Reading an antibody interface on endolysin

The antibody Fv studied here covers a patch of helix and loop on endolysin. One stretch of the patch is rich in aspartates and offers backbone groups for hydrogen bonding, while a neighboring stretch mixes lysines and asparagines with nonpolar side chains. Nothing here is measured in a lab: structures and outcomes alike are computed predictions.

Target sequence: MKINQNGLDLLKRFEGVRLKPYLCPAGIATISIGCTYYPDGTKVRMTDPEISPARATEIFLNVLKHYESSVDSFTRDDITQNQFDALVSLSYNIGTGALKKSTLLKKVNADPNDKFIESQFLIWNKVNGVPVKGLTLRRQAESKLYFS

Starting Fv: VH: QVQLQQSDAELVKPGASVKISCKASGYTSTSFQAHWVKQKPEQGLEWIGYILAAIDATKYNEKFKGKATLTADKSSSTAYMQLNSLTSEDSAVYFCKMKRSEYWGQGTTLTVSS VL: DIVMTQSQKFMSTSLGNRVSVTCKASQNIGSYLAWFQQKPGQSPKTLIYSASKRASGVPDRFTGSGSGTDFTLTINNVQSEDLAEYFCQQTNSAPRTFGGGTKLEIK

Folding the sequences together gives this model.
């Protein structure tokens, strides 16, 4: 199962798109939507030229393959496209390992219509124990996509 | 495209155990999901349970808890169902089905006879 | 457990006709319903998943509709190879129960 336009738009909205190399908070050269490597496996360098929007999308879709594959393998056989896209967006931010162990995933697999799934998205909104507005807004948007 | 091959028909005595296999080709060994279904002659279908190999999760129909045990070998892309303490009520055709596969396994006929 | 009811056990039709097989759930299952075809002496084949999505390789003449508790499999332009039994299954929650089946005969 692969992410479609609804999920891509959500990720672009919250991750941002950068056409020039930049340093992430960890000091790693980054481009496109949080990517530190190109599809051929070479590292991003701060001296690399500006890329086109089309190339940025290509790099991003390559990075996404890991998250798509993981979410697909963790979930029941019949989740909707919007549910899949929401879970990929969340997993891109919190990591596949965190999703794998989450109560959210357990509830999705047990009953994908469980109303408490919304609150299980919303709990992933903290940095060092403190709620962050940007994460809360993202979790709300992801939950809205999941239920749409 | 996923292809499913189940183990051969079994003729066994009451009280025995059997282990039915379902080998998938075209599936990654780390991500497959297998569902098991029972069908008695001239009767409907009963869902037994599933195994999600990637997260080591199983779910059973309560009717089959203690009767069926679902396992998987990720390296060989093979799912297994063990049926214990067999009685004549366990005589049926057993099918495996993989996640989103159009096709089911060919079925394994189990006959429990004294 | 969620009871799945297929009220018509037998249906008979002619080549080229349109038939509808119905399935009712004892509670709301959203769109988490599948349809299967089983020909005599064969294993089941998935026709429809998520109430309305055709499985790969399934002809366009098979369509699924409905949500909540009432679901329909429609077969347009019935062909001789459509002689089979048709089952619904709810996939919302365990146990994933099946309907009793509807046998389609072709005159």
């Amino acid at each position: 199962m692969k992410i479609n336009q609804n999920g891509l738009d959500l990720l672009k909205r919250f991750e941002g798109v950068r056409l020039k190399p930049y340093l992430c908070p960890a000091g790693i050269a980054t481009i496109s939507i949080g990517c530190t490597y190109y599809p051929d496996g070479t590292k991003v360098r701060m001296t690399d030229p500006e890329i086109s929007p089309a190339r940025a999308t290509e790099i991003f879709l390559n990075v996404l393959k890991h998250y798509e594959s993981s979410v697909d393998s963790f979930t029941r056989d019949d989740i909707t496209q919007n549910q899949f896209d929401a879970l990929v967006s969340l997993s891109y931010n919190i990591g596949t390992g965190a999703l794998k162990k989450s109560t959210l995933l357990k509830k999705v697999n047990a009953d994908p219509n469980d109303k408490f799934i919304e609150s299980q998205f919303l709990i992933w909104n903290k940095v060092n124990g403190v709620p962050v507005k940007g994460l809360t807004l993202r979790r709300q948007a992801e939950s809205k996509l999941y239920f749409s | 495209q996923v292809q499913l091959q189940q183990s051969d028909a079994e003729l066994v005595k009451p009280g025995a155990s059997v282990k039915i296999s379902c080998k998938a080709s075209g599936y990654t060994s780390t991500s497959f999901q297998a569902h098991w279904v029972k069908q008695k002659p001239e009767q409907g279908l009963e869902w037994i349970g599933y195994i999600l190999a990637a997260i080591d999760a199983t779910k059973y129909n309560e009717k089959f808890k203690g009767k069926a045990t679902l396992t998987a070998d990720k390296s060989s892309s093979t799912a297994y169902m063990q049926l214990n303490s067999l009685t004549s009520e366990d005589s049926a055709v057993y099918f495996c089905k993989m996640k989103r596969s159009e096709y089911w396994g060919q079925g394994t006929t189990l006959t429990v006879s004294s | 457990d969620i009871v799945m009811t297929q009220s018509q056990k037998f249906m008979s039709t002619s080549l080229g006709n349109r038939v509808s097989v119905t399935c009712k759930a004892s509670q709301n299952i959203g769109s988490y319903l599948a349809w299967f075809q089983q020909k005599p002496g064969q294993s089941p084949k998935t026709l429809i998943y998520s109430a309305s999505k055709r499985a790969s390789g399934v002809p366009d003449r098979f369509t699924g509709s409905g949500s909540g508790t009432d679901f329909t499999l429609t077969i347009n332009n019935v062909q001789s190879e459509d002689l089979a039994e048709y089952f619904c299954q709810q996939t919302n929650s365990a146990p994933r129960t099946f309907g009793g089946g509807t046998k389609l005969e072709i005159k």

Binder residues are marked HC (heavy chain) or LC (light chain), and unmarked residues belong to the target. Numbering is sequential along each chain and follows no antibody scheme. Each variant is built on the current lead, the best design so far, beginning with the starting Fv.

For HC p.Leu52Lys/LC p.Tyr32Trp, predicted binding is much lower. In the lead, HC Leu52 grazes Ser73, Phe74, Thr75 and Asn109, while LC Tyr32, in CDR-L1, rests against Asp78, Pro112 and Asn113 and hydrogen-bonds to Gln83. The variant cannot be placed reliably on the target, so its contacts offer no explanation.

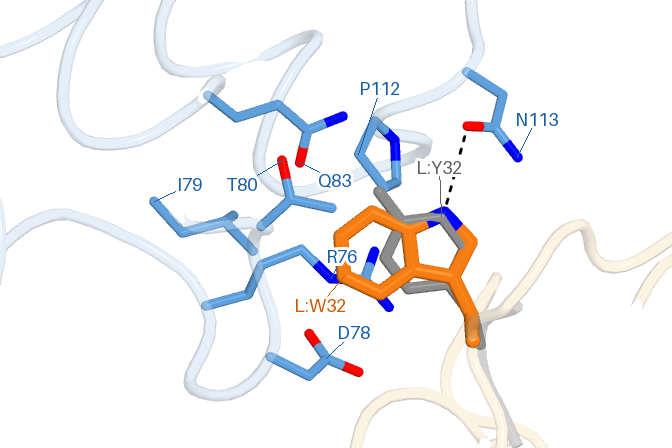
LC p.Tyr32Trp, with the old side chain gray, the new one orange, and target residues including Asp78, Gln83 and Pro112 blue. The close-ups each come from a single predicted structure, whose polar contacts are dashed; the text goes by what most predictions agree on, which may be fewer bonds.

Taken as a pair, HC p.Gln33Asn/HC p.Lys99His appears to disfavor predicted binding. HC Asn33 gains a hydrogen bond to the Ser73 backbone, where glutamine only skims the nearby loop. In CDR-H3, HC His99 bonds to the backbone of Thr75 and Asp77 but lacks lysine's salt bridge and backbone bond to Asp72. That lost reach may outweigh the gain.

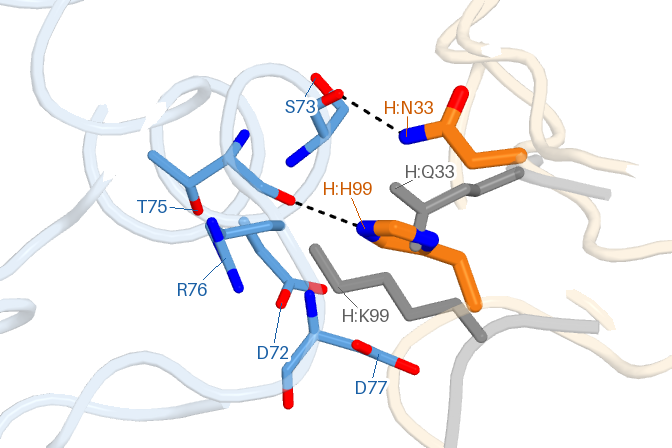
HC p.Gln33Asn/HC p.Lys99His beside Asp72, Ser73, Thr75 and Asp77.

Against the target, HC p.Leu52Gln/LC p.Tyr32Ser is predicted to perform worse than the current lead. HC Gln52 adds a hydrogen bond to the Phe74 backbone, but LC Ser32 makes no lasting contact. Serine is probably too short to replace either the tyrosine's packing or its bond to Gln83.

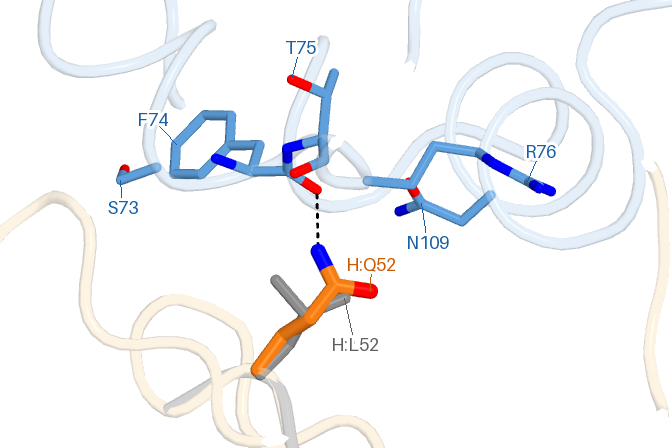
HC p.Leu52Gln beside Ser73, Phe74 and Thr75.

When you put LC p.Tyr32His/LC p.Arg96Ile into the binder, predicted affinity falls sharply. Besides replacing the tyrosine, this removes a CDR-L3 arginine that sits near the like-charged Arg76 but forms a salt bridge with Asp77. No dependable model of the complex emerges, and either loss could be responsible.

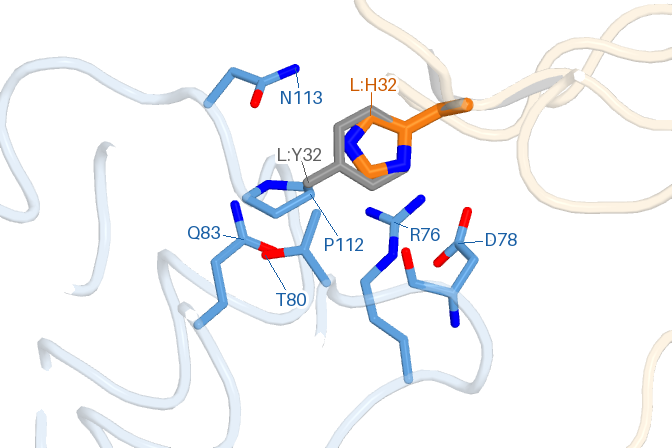
LC p.Tyr32His near Asp78, Gln83 and Pro112.

There is reason to expect that HC p.Leu52Lys/HC p.Ile55Val makes binding much weaker. In CDR-H2, HC Ile55 lies against Phe74, Lys100 and Leu105, and the smaller valine keeps only Phe74. HC Lys52 settles against Asn109 without an acidic partner. Reduced packing and an unpaired charge are both plausible costs.

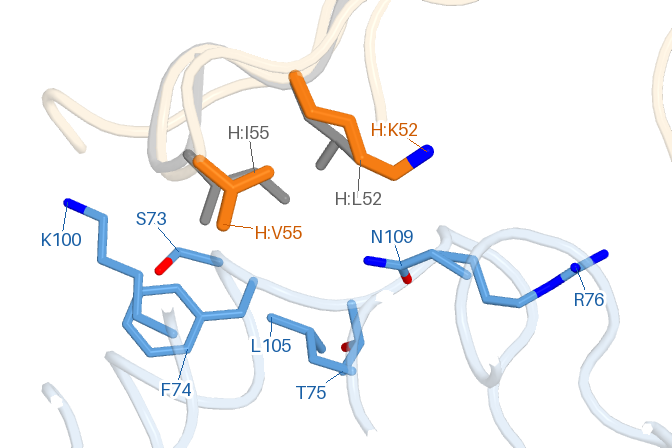
HC p.Leu52Lys/HC p.Ile55Val with Phe74, Lys100, Leu105 and Asn109.

HC p.Ile55Val/LC p.Thr91Ile, when placed in the current lead, leaves predicted binding about where it was. Both new residues touch the target only lightly. The hydrogen bonds of LC Thr91 to Arg76 and Asp78 disappear, as does that of LC Tyr32 to Gln83, while HC Leu52 now meets Phe74. The contacts do not explain why so much loss is tolerated, and the lead is retained. Since HC Val55 is acceptable here, HC Lys52 looks the likelier burden in the previous variant.

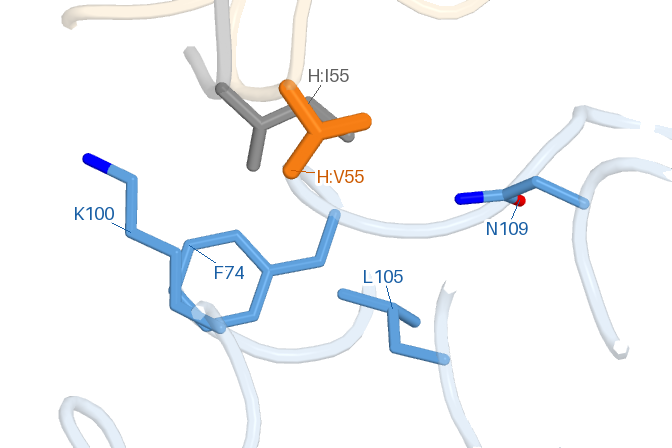
HC p.Ile55Val facing Phe74, Lys100 and Leu105.

For HC p.Leu52His/LC p.Gly30His, predicted binding is higher. HC His52 turns leucine's glancing contact into packing against Phe74 and Thr75 and a hydrogen bond to the Ser73 backbone. A compact ring with polar nitrogens seems well suited to doing both jobs. LC His30 reaches Asn113, where glycine has no steady contact, and LC Asn92 gains a bond to Asp111. Either mutation could drive the gain, and both are carried forward.

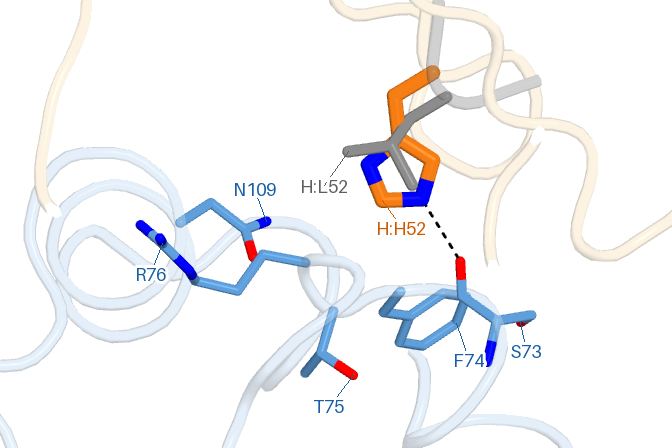
HC p.Leu52His beside Ser73, Phe74 and Thr75.

Taken together, the mutations HC p.Histidine-to-lysine at position 35 and LC tyrosine-to-glutamate at position 32, written HC p.His35Lys/LC p.Tyr32Glu, appear to strongly disfavor predicted binding. HC His35 only brushes Asp77 in the lead, and the variant has no trustworthy bound structure. Glutamate would replace an aromatic ring with a negative charge near Asp78, so repulsion is a reasonable guess.

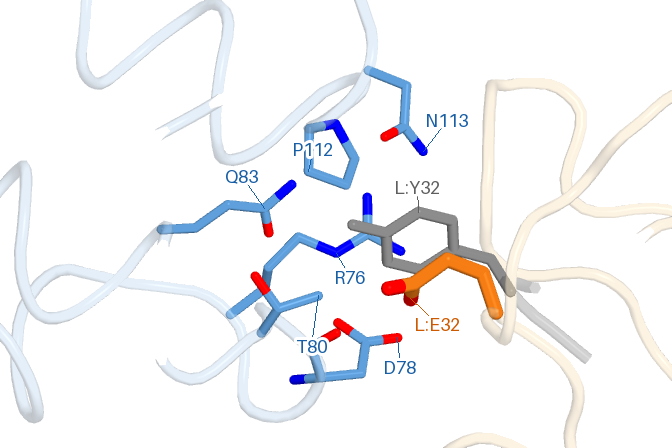
LC p.Tyr32Glu near Asp78, Gln83 and Pro112.

Against the target, HC p.Gln33Phe/HC p.Arg100Gly is predicted to outperform the current lead. In CDR-H1, HC Phe33 lays its ring against Thr75, Arg76 and Asn109, replacing glutamine's faint contacts. HC Tyr50 also engages Asn109 and Ala110. HC Gly100 gives up arginine's salt bridge to Asp72, and HC Lys99 loses its own, which suggests that close packing can outweigh those charge pairs. Both mutations join the lead.

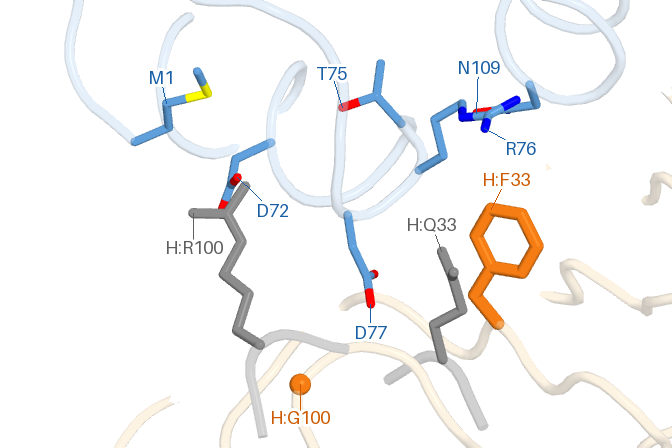
HC p.Gln33Phe/HC p.Arg100Gly with Asp72, Thr75, Arg76 and Asn109.

When you put HC p.Ser31Thr/HC p.Tyr50Asp into the binder, modelled affinity falls. HC Thr31 still touches Ser73 but loses serine's hydrogen bond to its backbone. HC Asp50 keeps neither tyrosine's packing against Asn109 and Ala110 nor its bond to the Ala110 backbone, probably because it is too short. New contacts with Thr75 and Asp77 elsewhere apparently do not compensate.

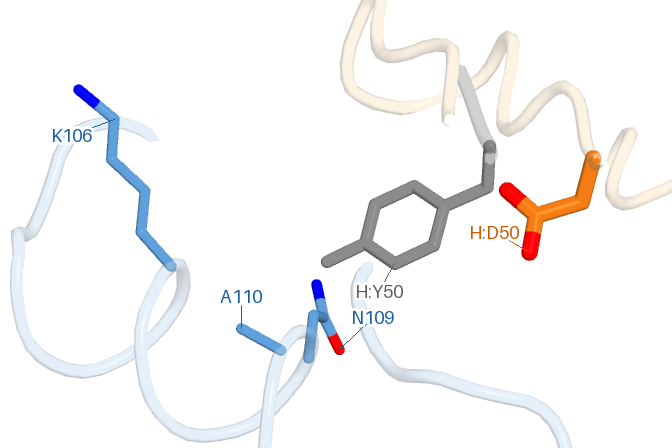
HC p.Tyr50Asp near Lys106, Asn109 and Ala110.

There is reason to expect that LC p.Tyr32Phe/LC p.Asn92Lys makes binding far weaker. LC Phe32 preserves packing against Asp78 and Pro112 but has no hydroxyl to offer Gln83. LC Lys92 trades a hydrogen bond with Asn113 for a salt bridge to Asp111 and a bond from its backbone to Arg76. Heavy-chain packing at Asn109 and Ala110 also loosens, so the missing hydroxyl may be only part of the cost.

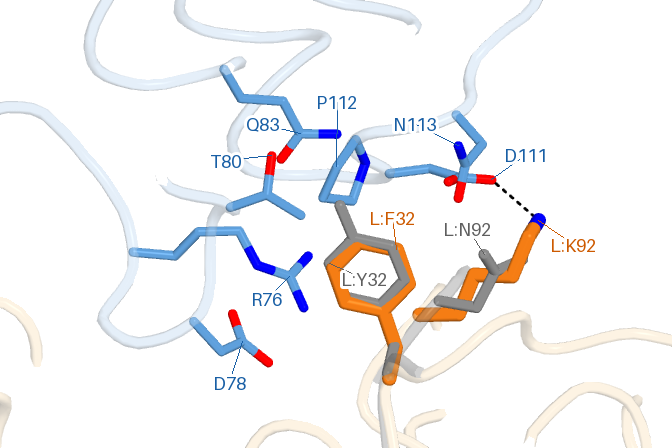
LC p.Tyr32Phe/LC p.Asn92Lys with Asp78, Gln83, Asp111 and Asn113.

LC p.Ser50Asn/LC p.Asn92Arg, when placed in the current lead, leaves predicted binding essentially unchanged, and is not kept. LC Asn50 turns a light touch on Asp78 into packing and a bond to its backbone. LC Arg92 makes the same trade as lysine, and heavy-chain packing at Asn109 again slips. This points toward LC Phe32 as the previous variant's problem, although LC Asn50 could be masking a cost here.

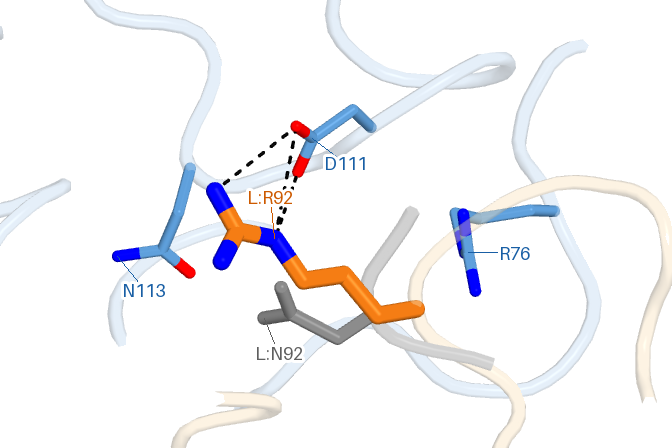
LC p.Asn92Arg beside Arg76, Asp111 and Asn113.

For HC p.His52Arg/HC p.Ala57Asp, computed binding is much lower. HC His52 in the lead bonds to the backbone of Ser73 and Phe74, whereas arginine leaves that segment for Asn109. HC Ser31 loses its bond to Ser73 too. HC Asp57 makes no stable contact, where alanine grazes Lys106. The resemblance to HC Lys52 suggests that long cations fit this site poorly.

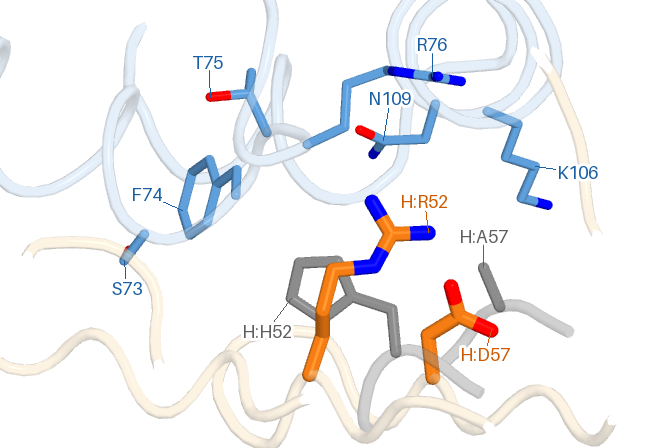
HC p.His52Arg/HC p.Ala57Asp with Ser73, Phe74, Lys106 and Asn109.

Taken as a pair, HC p.Phe33Tyr/LC p.His30Asn appears to disfavor modelled binding. HC Tyr33 keeps Thr75 and Arg76 but loses Asn109, and LC Asn30 scarcely reaches Asn113, against which histidine packs. LC Thr91 also loses a hydrogen bond to Arg76. The added hydroxyl, the lost imidazole ring or both may loosen the fit.

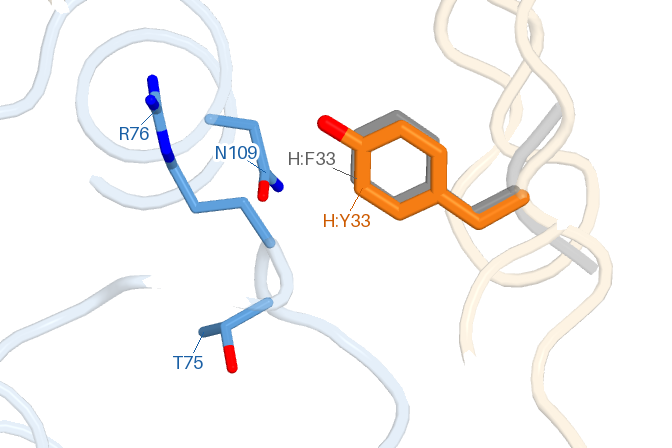
HC p.Phe33Tyr beside Thr75, Arg76 and Asn109.

Against the target, HC p.Lys99Asn/LC p.Ser50Val is predicted to perform far worse than the current lead. HC Asn99 bonds to the Asp77 backbone in place of lysine's bonds to the backbone of Asp72 and Thr75. LC Val50 presses a nonpolar group against the charged Asp78, and LC Thr91 loses a bond to Arg76. As with HC His99, a shorter side chain seems unable to reach Asp72.

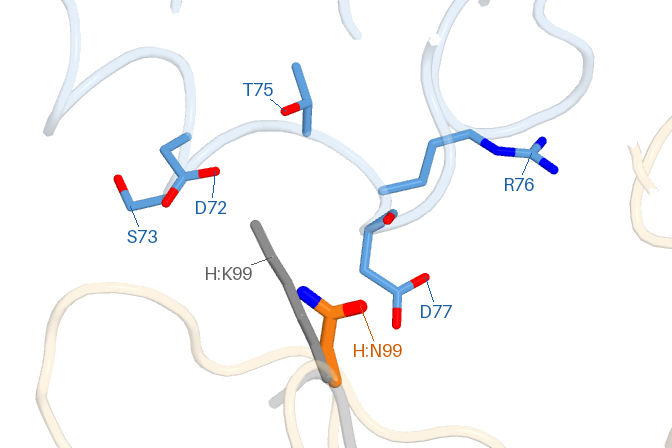
HC p.Lys99Asn near Asp72, Thr75 and Asp77.

When you put HC p.Ala57Asp/LC p.Ala94Val into the binder, predicted affinity rises. Each alanine's marginal contact becomes packing, HC Asp57 against Lys106 and LC Val94 against Ala110. Opposite charges may help the former, though no salt bridge is modelled, and added nonpolar surface may help the latter. The HC Gly100 backbone now bonds to Asp77, and LC Arg96 to the Ala110 backbone. Both mutations are kept, and the result casts further suspicion on HC Arg52, the earlier partner of HC Asp57.

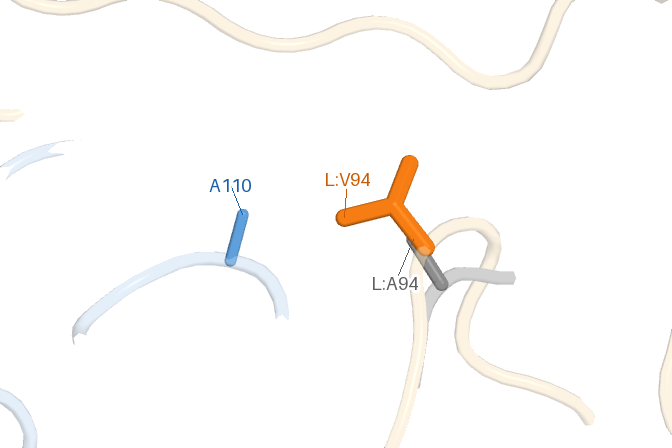
LC p.Ala94Val beside Ala110.

There is reason to expect that HC p.Tyr50Met/HC p.Gly100Leu makes binding weaker. HC Met50 touches Ala110 but cannot donate tyrosine's hydrogen bond to its backbone. HC Leu100 keeps glycine's backbone bond to Asp77, adding bulk without new contact. The lost hydroxyl is a plausible cause, though leucine may contribute.

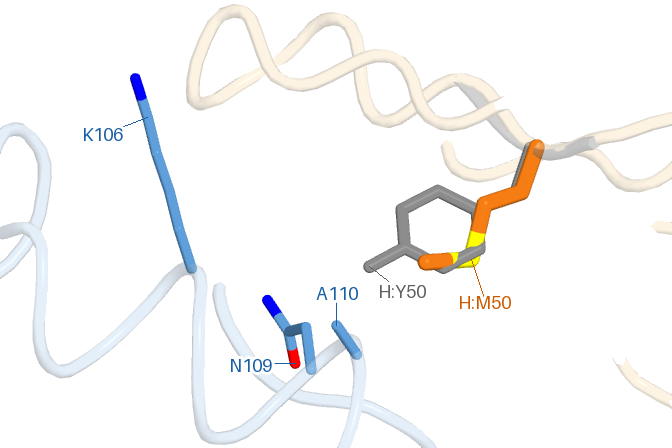
HC p.Tyr50Met near Lys106, Asn109 and Ala110.

The best design overall carries HC p.Gln33Phe/HC p.Leu52His/HC p.Ala57Asp/HC p.Arg100Gly and LC p.Gly30His/LC p.Ala94Val. It is predicted to bind far better than the starting Fv, with a confidently modelled interface.

Final Fv: VH: QVQLQQSDAELVKPGASVKISCKASGYTSTSFFAHWVKQKPEQGLEWIGYIHAAIDDTKYNEKFKGKATLTADKSSSTAYMQLNSLTSEDSAVYFCKMKGSEYWGQGTTLTVSS VL: DIVMTQSQKFMSTSLGNRVSVTCKASQNIHSYLAWFQQKPGQSPKTLIYSASKRASGVPDRFTGSGSGTDFTLTINNVQSEDLAEYFCQQTNSVPRTFGGGTKLEIK

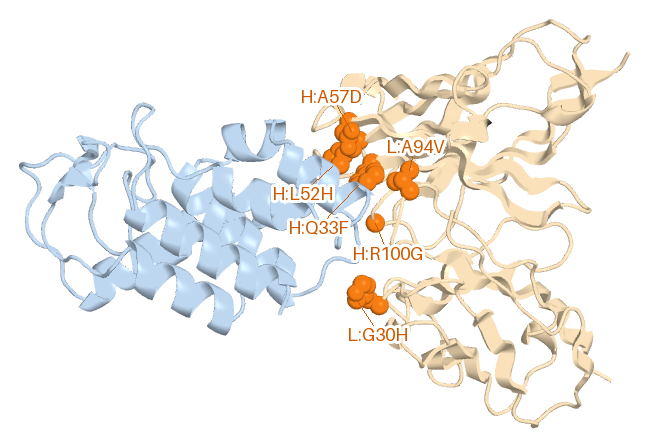
The final complex, with the target pale blue, the binder pale orange, and side chains that differ from the start as orange spheres.

Because mutations come in pairs, the preferences of single positions remain inferences. The predictions favor side chains that hydrogen-bond to the target's backbone: HC Ser31, HC His52 and the long HC Lys99 along Asp72 to Thr75, and HC Tyr50 and LC Arg96 around Ala110. They also favor LC Tyr32, whose ring meets Pro112 while its hydroxyl reaches Gln83. Around these, they favor close packing from HC Phe33 over Thr75, Arg76 and Asn109, LC His30 at Asn113, LC Val94 at Ala110 and HC Asp57 at Lys106. HC Ile55, LC Thr91 and LC Asn92 seem to allow some change.

The predictions argue against replacing LC Tyr32, shortening HC Lys99, giving up the hydroxyl of HC Tyr50, or placing a long cation at HC position 52. Although the patch is rich in aspartates, they give little reason to pursue salt bridges at the expense of packing and backbone hydrogen bonds.